# An antibody Fv against a bacterial mRNA interferase

The target was a bacterial mRNA interferase, an enzyme that cuts messenger RNA. The site was an arginine-rich surface formed mostly by loops, with a short helical stretch and a few strand residues.

Target sequence: MLNSGDVVTLDLGPPSGREAGRRRPAVVVTAERLLETSPSVVHVVPLTTTLRGFGSEVAIEPDGSNGLRRPSAAQCQHVRAVSIDRVDRIVGNVGSIVLAEIRETLGLILDIPS

Starting Fv: VH: QVQLVQSGAEVKKPGESVKVSCKASGYNFTDLDIHWVRQAPGQGLEWMGWIFALNGRTQYNEKFKGRVTITADKSTSTAYMELSSLRSEDTAVYYCARDRNGLDYWGQGTTVTVSS VL: DIQMTQSPSSLSASVGDRVTITCKASQNIDEDLAWYQQKPGKAPKLLISSADVLESGVPSRFSGSGSGTDFTLTISSLQPEDFATYFCQQDWTFVFTFGQGTKVEIK

Predicted structure:
């Protein structure tokens, strides 16, 4: 079962059936209550090691629990829904503090009242 | 302790099938992929495919697609690799390995010998 | 599929030598490169992940470097127990590929 804040790998699939899909790390941001229903679609924020300091990105340092190997940024501006079948490998979890930062940033991007 | 324990050596004839097991312990089996890698005598490592036990999704090396089937039993934390239509060139040691950030734990290997 | 080409195929070196093994990818794989050591009759052992991250319990004389297409494994001072075959492997895609291996022999 996936949990909110899990660090996973996305299978983005090849443009054609002959090429292997690129692996892309991401953070699961779907509400825990929704994940408990075993949904077919989940919401993820892609991770990048290209650190640009954008206000829409949350910096995440490797901490042994999150499974990250390098300093990364959660690109909240690129939040997306994916089929759960494209989610693979659960290498760690970002923890409640970082997850809250990601969700706060998403709220700002989506103009969600606080 | 993470452990991957494989089934024992097999001797097969051409045209038969072999099914190798890999029992995982010491971690949540459904969190991570199990890969199968083989090595013919005196040769390098050849990746065969993987399974993600949480949802049963697989990926295969095209070289073996049609002959290889990788499955998992979540209740016993065991992955399986079945190779059909065996040929003499399938003689190899077959390994299972866990993928977390690289193939960090490997089984002991299963020798499969295909001879007439 | 992404081809991984190692150089050299084999080498001989003395205890204490600095040994360098290279791995070249047929396309950009960023830092998604692992190095394995395999001794005769044993399963491979992960040494380095993500191009340069040393795995727990691996001696500090091993190091990795590189990004994109060109990667290097270095043994700063070769020891008798480092006699083995070394493999690189890319995990940039879900179809994994290994280099052909580099056999390190001690003179």

Numbering is sequential along each chain. Binder residues are marked VH or VL, and all others belong to the target. All structures and effects on binding were computed, not measured. Each trial was compared with the template, the best design up to that point.

## The surface around target D88

Trial 1. Carrying VH F52D, the binder was predicted to bind far worse than the template. The CDR-H2 phenylalanine had lain against target V87, D88 and R89, and the variant had no reliable placement. Aspartate probably both removed a broad nonpolar surface and brought a negative charge near target D88.

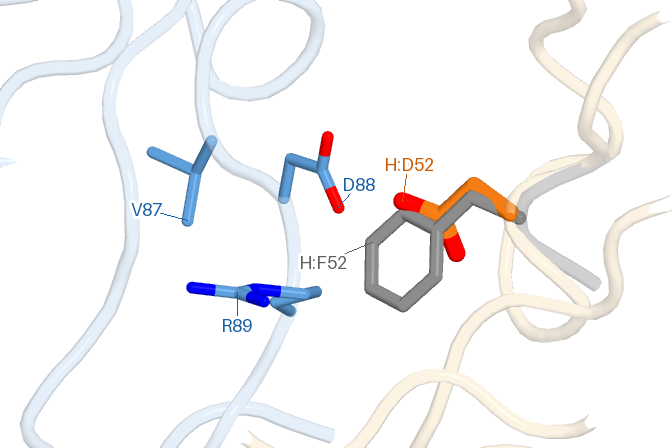
VH F52D laid onto the earlier pose beside target V87, D88 and R89, with the old side chain gray, the new one orange and target residues blue. These views use one predicted model apiece and draw its polar contacts as dashes; the text counts only contacts that most of the models share.

Trial 2. The variant with VL E55W and VL F94R greatly underperformed the template in predicted binding. VL E55 in CDR-L2 had formed a salt bridge with target R69, while VL F94 in CDR-L3 had nestled among target L10, D11, G21, R22, R23 and D88. No dependable pose emerged. Either the lost charge pair or a new arginine among arginines could have been responsible.

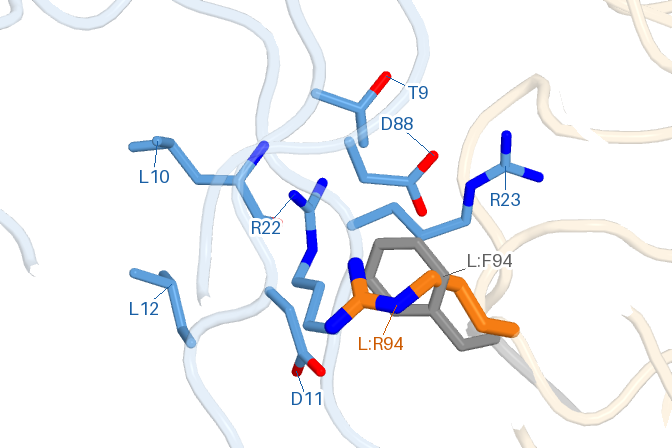
VL F94R laid onto the earlier pose, near target L10, D11, R22, R23 and D88.

Trial 3. VH D31W with VL F94Y: a much worse predicted binder. VH D31 in CDR-H1 had hydrogen-bonded to target I90, backbone to backbone, and VL F94 had done likewise with target G21. Both changes added bulk, but with the resulting pose uncertain, neither could be singled out.

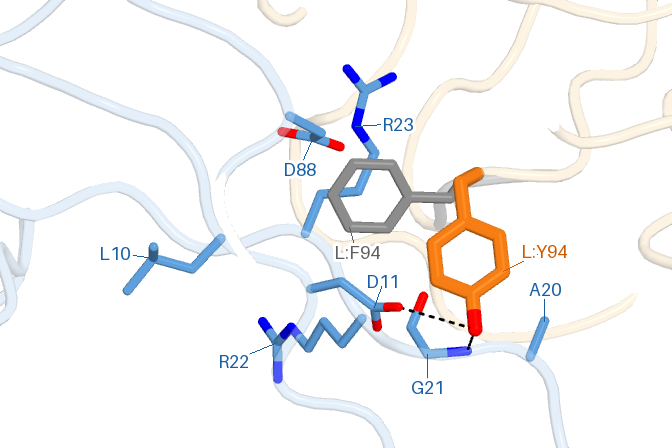
VL F94Y with target L10, D11, G21, R22, R23 and D88.

## The VH loops along target D88 to V91

Trial 4. With VH R100W, the binder was expected to bind worse than the template. The CDR-H3 arginine had touched target V91 and hydrogen-bonded to its backbone, while its own backbone bonded to target R89. The variant could not be placed with confidence. A rigid indole may have been unable to reproduce arginine's flexible, polar reach.

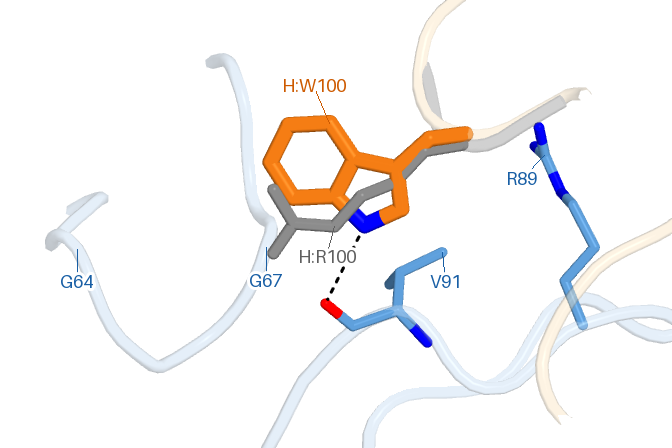
VH R100W with target G64, G67, R89 and V91.

Trial 5. The VH W50P variant fell far short of the template in modelled binding. The tryptophan had only grazed target D88, so its contacts did not explain the result, and the new pose was unreliable. Proline may have distorted the strand supporting CDR-H2.

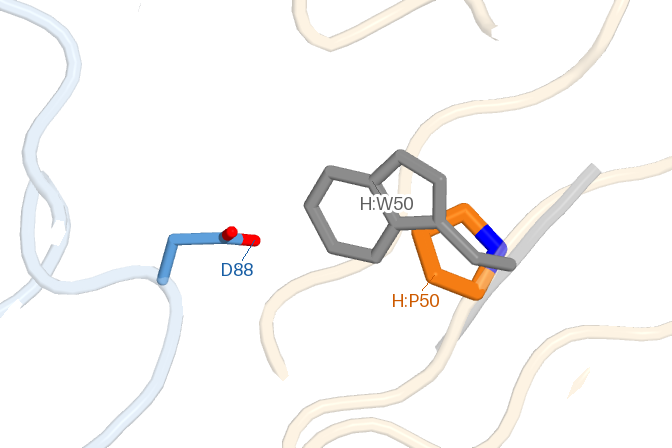
VH W50P beside target D88.

Trial 6. VH D99I with VL F94Y: much weaker predicted binding. VH D99 in CDR-H3 had formed salt bridges with target R23 and R89, which isoleucine cannot do. No trustworthy pose was found. Leaving those arginines without this partner was a plausible cause, though the tyrosine could also have contributed.

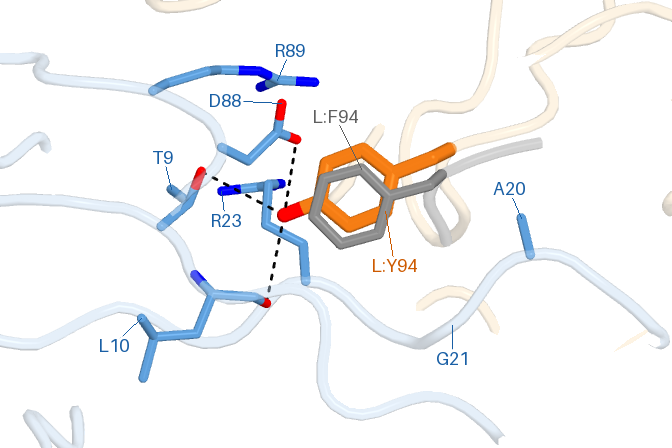
VL F94Y with target L10, G21, R23, D88 and R89.

## The target's N-terminus and the loop at R69 and R70

Trial 7. Carrying VH D31R and VH N101F, the binder was predicted to bind better than the template. VH R31 kept the backbone bond to target I90, packed against that residue, and reached target D6 with a salt bridge and the M1 backbone with a hydrogen bond. In CDR-H3, VH F101 gave up asparagine's hydrogen bond to target G67 and lay against G67 and R69.

Elsewhere, VH D33 gained a salt bridge with target R23, and VH R57 lost its bridge with target D11. Both the new charge pairing and the ring's packing may have helped, but their shares were not separable. This design became the template.

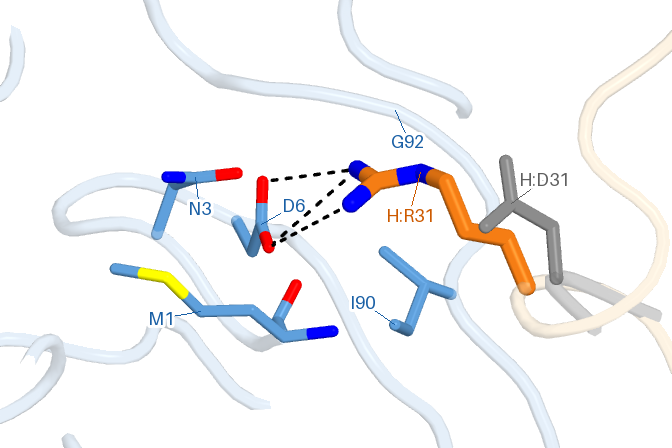
VH D31R with target M1, N3, D6, I90 and G92.

Trial 8. The VL D52E variant underperformed the template in computed binding. Both acids formed a salt bridge from CDR-L2 to target R70, so the contacts left the loss unexplained. The longer side chain may have paid more to hold the same pairing.

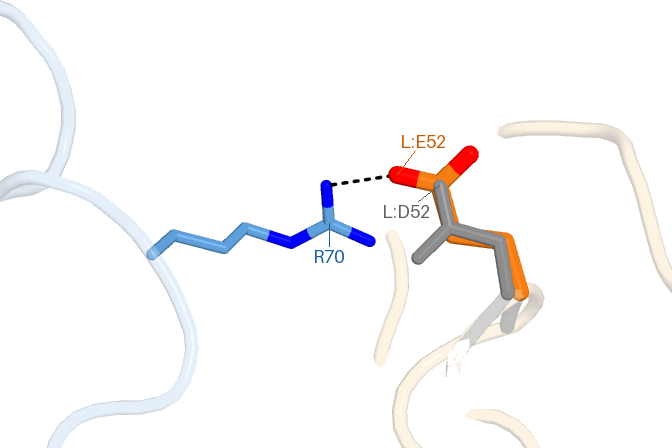
VL D52E beside target R70.

Trial 9. VH R57K with VH F101L: a far worse predicted binder. VH R57 in CDR-H2 had packed against target R86 and bonded to its backbone, whereas lysine paired with target D11. Leucine contacted target G67, R69 and V91, but VH R100 lost its backbone bond to target R89. The cost could not be divided between the changes from this trial alone.

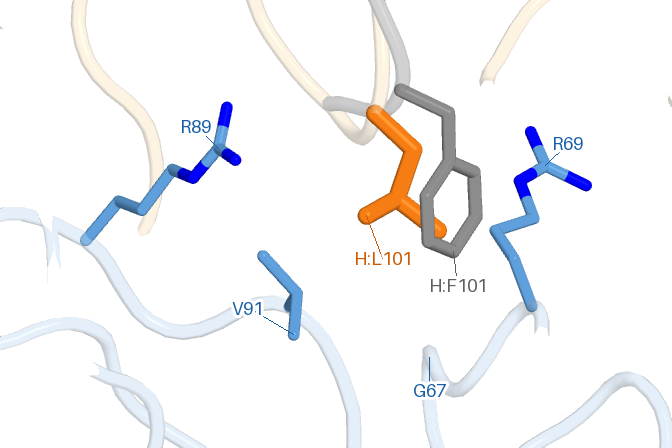
VH F101L with target G67, R69, R89 and V91.

Trial 10. With VH R31Q and VL E55L, the binder was expected to bind far worse than the template. Its pose was uncertain. These neutral replacements could not sustain the salt bridges from VH R31 to target D6 and from VL E55 to target R69, and either loss may have mattered.

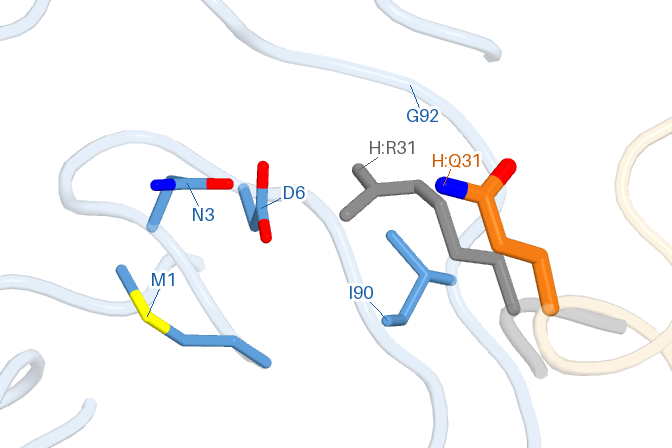
VH R31Q with target M1, N3, D6, I90 and G92.

Trial 11. The VH R31Y variant greatly underperformed the template in predicted binding. It had no reliable pose, and tyrosine lacked the charge that had paired with target D6. Since the original aspartate had allowed a pose without that bridge, the ring probably also fitted poorly beside target M1 and I90.

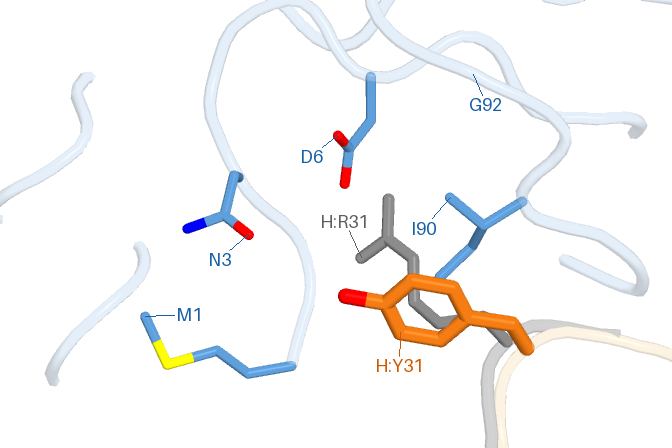
VH R31Y with target M1, N3, D6, I90 and G92.

## CDR-L3 and target G21 to R24

Trial 12. VL F94Y, this time alone: a worse predicted binder. Tyrosine still touched target D11, G21 and R23, but lost phenylalanine's packing against L10, R22 and D88 and the backbone bond to G21. The added hydroxyl seemed to unseat the ring from a close-fitting pocket, which may have contributed in trials 3 and 6.

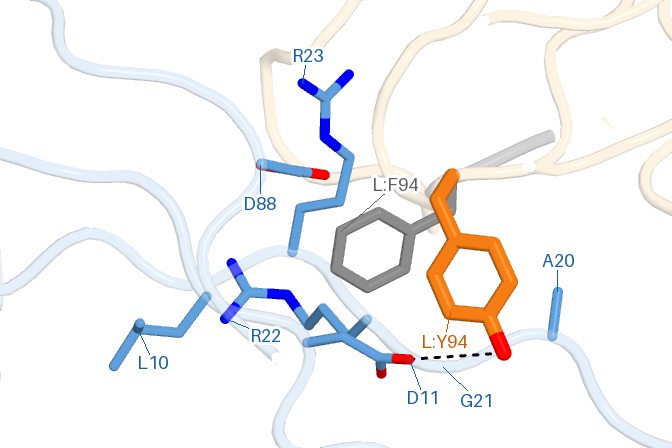
VL F94Y with target L10, D11, G21, R22, R23 and D88.

Trial 13. Carrying VL W92D, the binder was predicted to bind better than the template. Tryptophan had rested against target R22. Aspartate formed salt bridges with both R22 and R24 and kept the backbone bond to R23. VL D30 also gained a bridge to target R24, while VL D91 traded its bridge with target R23 for a backbone hydrogen bond. This basic patch appeared to suit an acid better than a large ring, and the change joined the template.

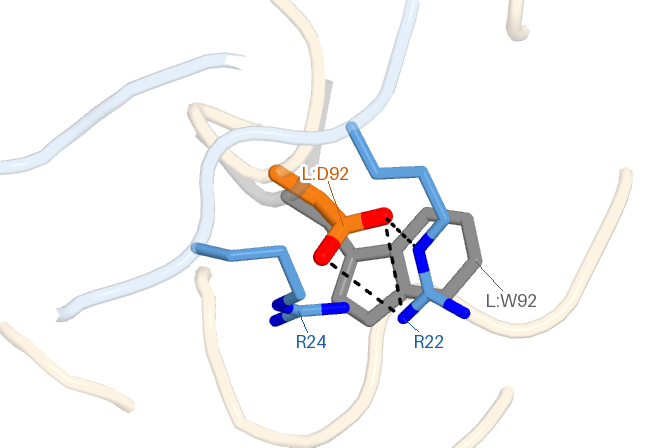
VL W92D beside target R22 and R24.

## The VH contacts with target G67, R69 and V87 to V91

Trial 14. The variant with only VH F101L trailed the template in modelled binding. Leucine touched target G67, R69 and V91, just as phenylalanine did in this template, while VH R57 shifted from target R86 to D11. A flat ring may have fitted the glycine backbone and arginine side chain better than a branched group did. The loss was smaller than in trial 9, suggesting an added cost from VH R57K there, although the templates differed.

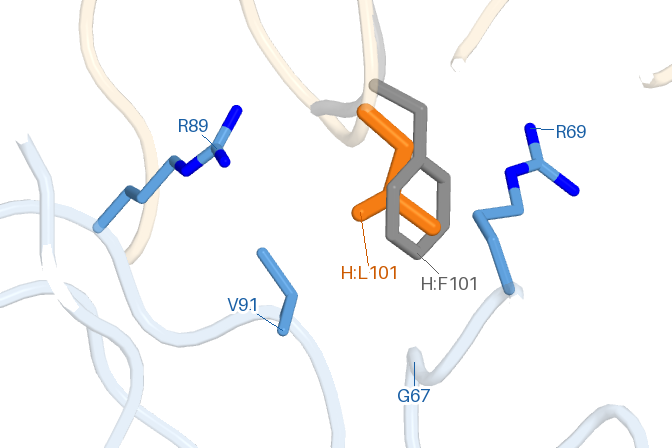
VH F101L with target G67, R69, R89 and V91.

Trial 15. VH F52V: a much worse predicted binder. Phenylalanine had spanned target V87 through I90, but valine reached only D88. VH R57 also lost its hold on target R86. Together with trial 1, this suggested that the position needed the ring's breadth, and that being nonpolar was not enough.

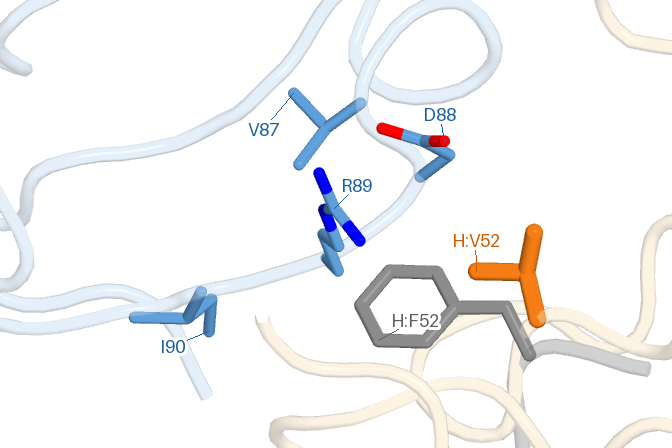
VH F52V with target V87, D88, R89 and I90.

Trial 16. With VH D33P, the binder was expected to bind better than the template. The CDR-H1 aspartate had formed a salt bridge with target R23 but sat close to the like charge of target D88. Proline gave up the bridge and packed against target D88 and R89. Relief of the repulsion, and perhaps a stiffer loop, apparently outweighed the lost pairing. The change was kept.

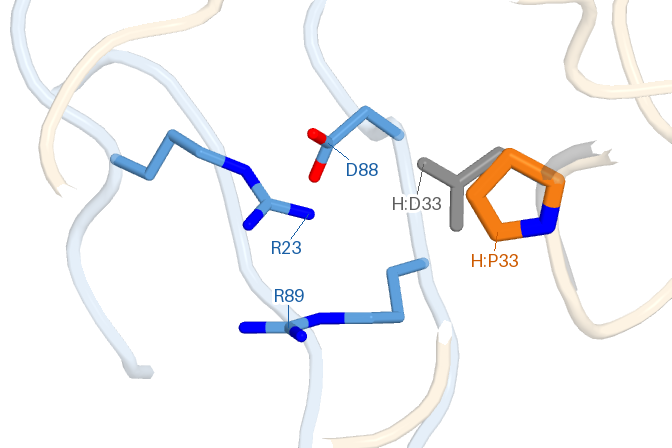
VH D33P with target R23, D88 and R89.

## The interface as a whole

The best design carried VH D31R, VH D33P, VH N101F and VL W92D. It had a confidently modelled interface and was predicted to bind far better than the starting Fv.

Final Fv: VH: QVQLVQSGAEVKKPGESVKVSCKASGYNFTRLPIHWVRQAPGQGLEWMGWIFALNGRTQYNEKFKGRVTITADKSTSTAYMELSSLRSEDTAVYYCARDRFGLDYWGQGTTVTVSS VL: DIQMTQSPSSLSASVGDRVTITCKASQNIDEDLAWYQQKPGKAPKLLISSADVLESGVPSRFSGSGSGTDFTLTISSLQPEDFATYFCQQDDTFVFTFGQGTKVEIK

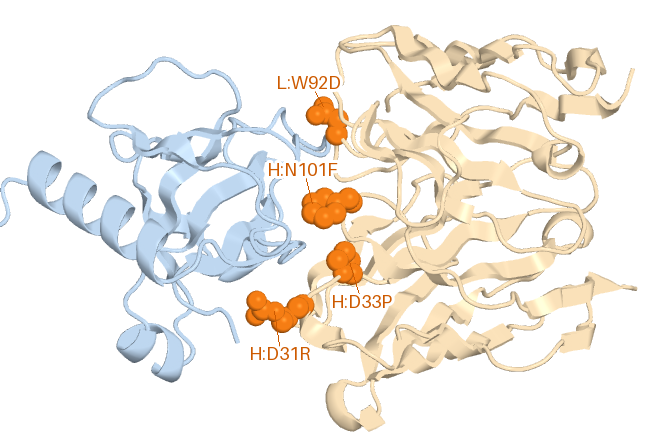
The final complex, with the target pale blue, the binder pale orange and the side chains that differ from the start as orange spheres.

The predictions favored acids facing the target's arginines: VL D92 at R22 and R24, and aspartate over glutamate at VL 52, facing R70. VH D99, at target R23 and R89, and VL E55, at target R69, fitted this pattern, though neither was changed alone. Near the target's own acids the preference shifted, with arginine at VH 31 reaching D6 and uncharged proline at VH 33 beside D88.

Phenylalanine was favored at VH 52 over target V87 to I90, at VH 101 against target G67 and R69, and at VL 94 in the pocket lined by target L10, D11 and G21 to R23. The predictions also supported keeping VH W50, and VH R100 for its bond to the target V91 backbone. They argued against acids close to target D88, smaller side chains at VH 52 or VH 101, a hydroxyl on the VL 94 ring, and bulky rings at VH 31 or VH 100.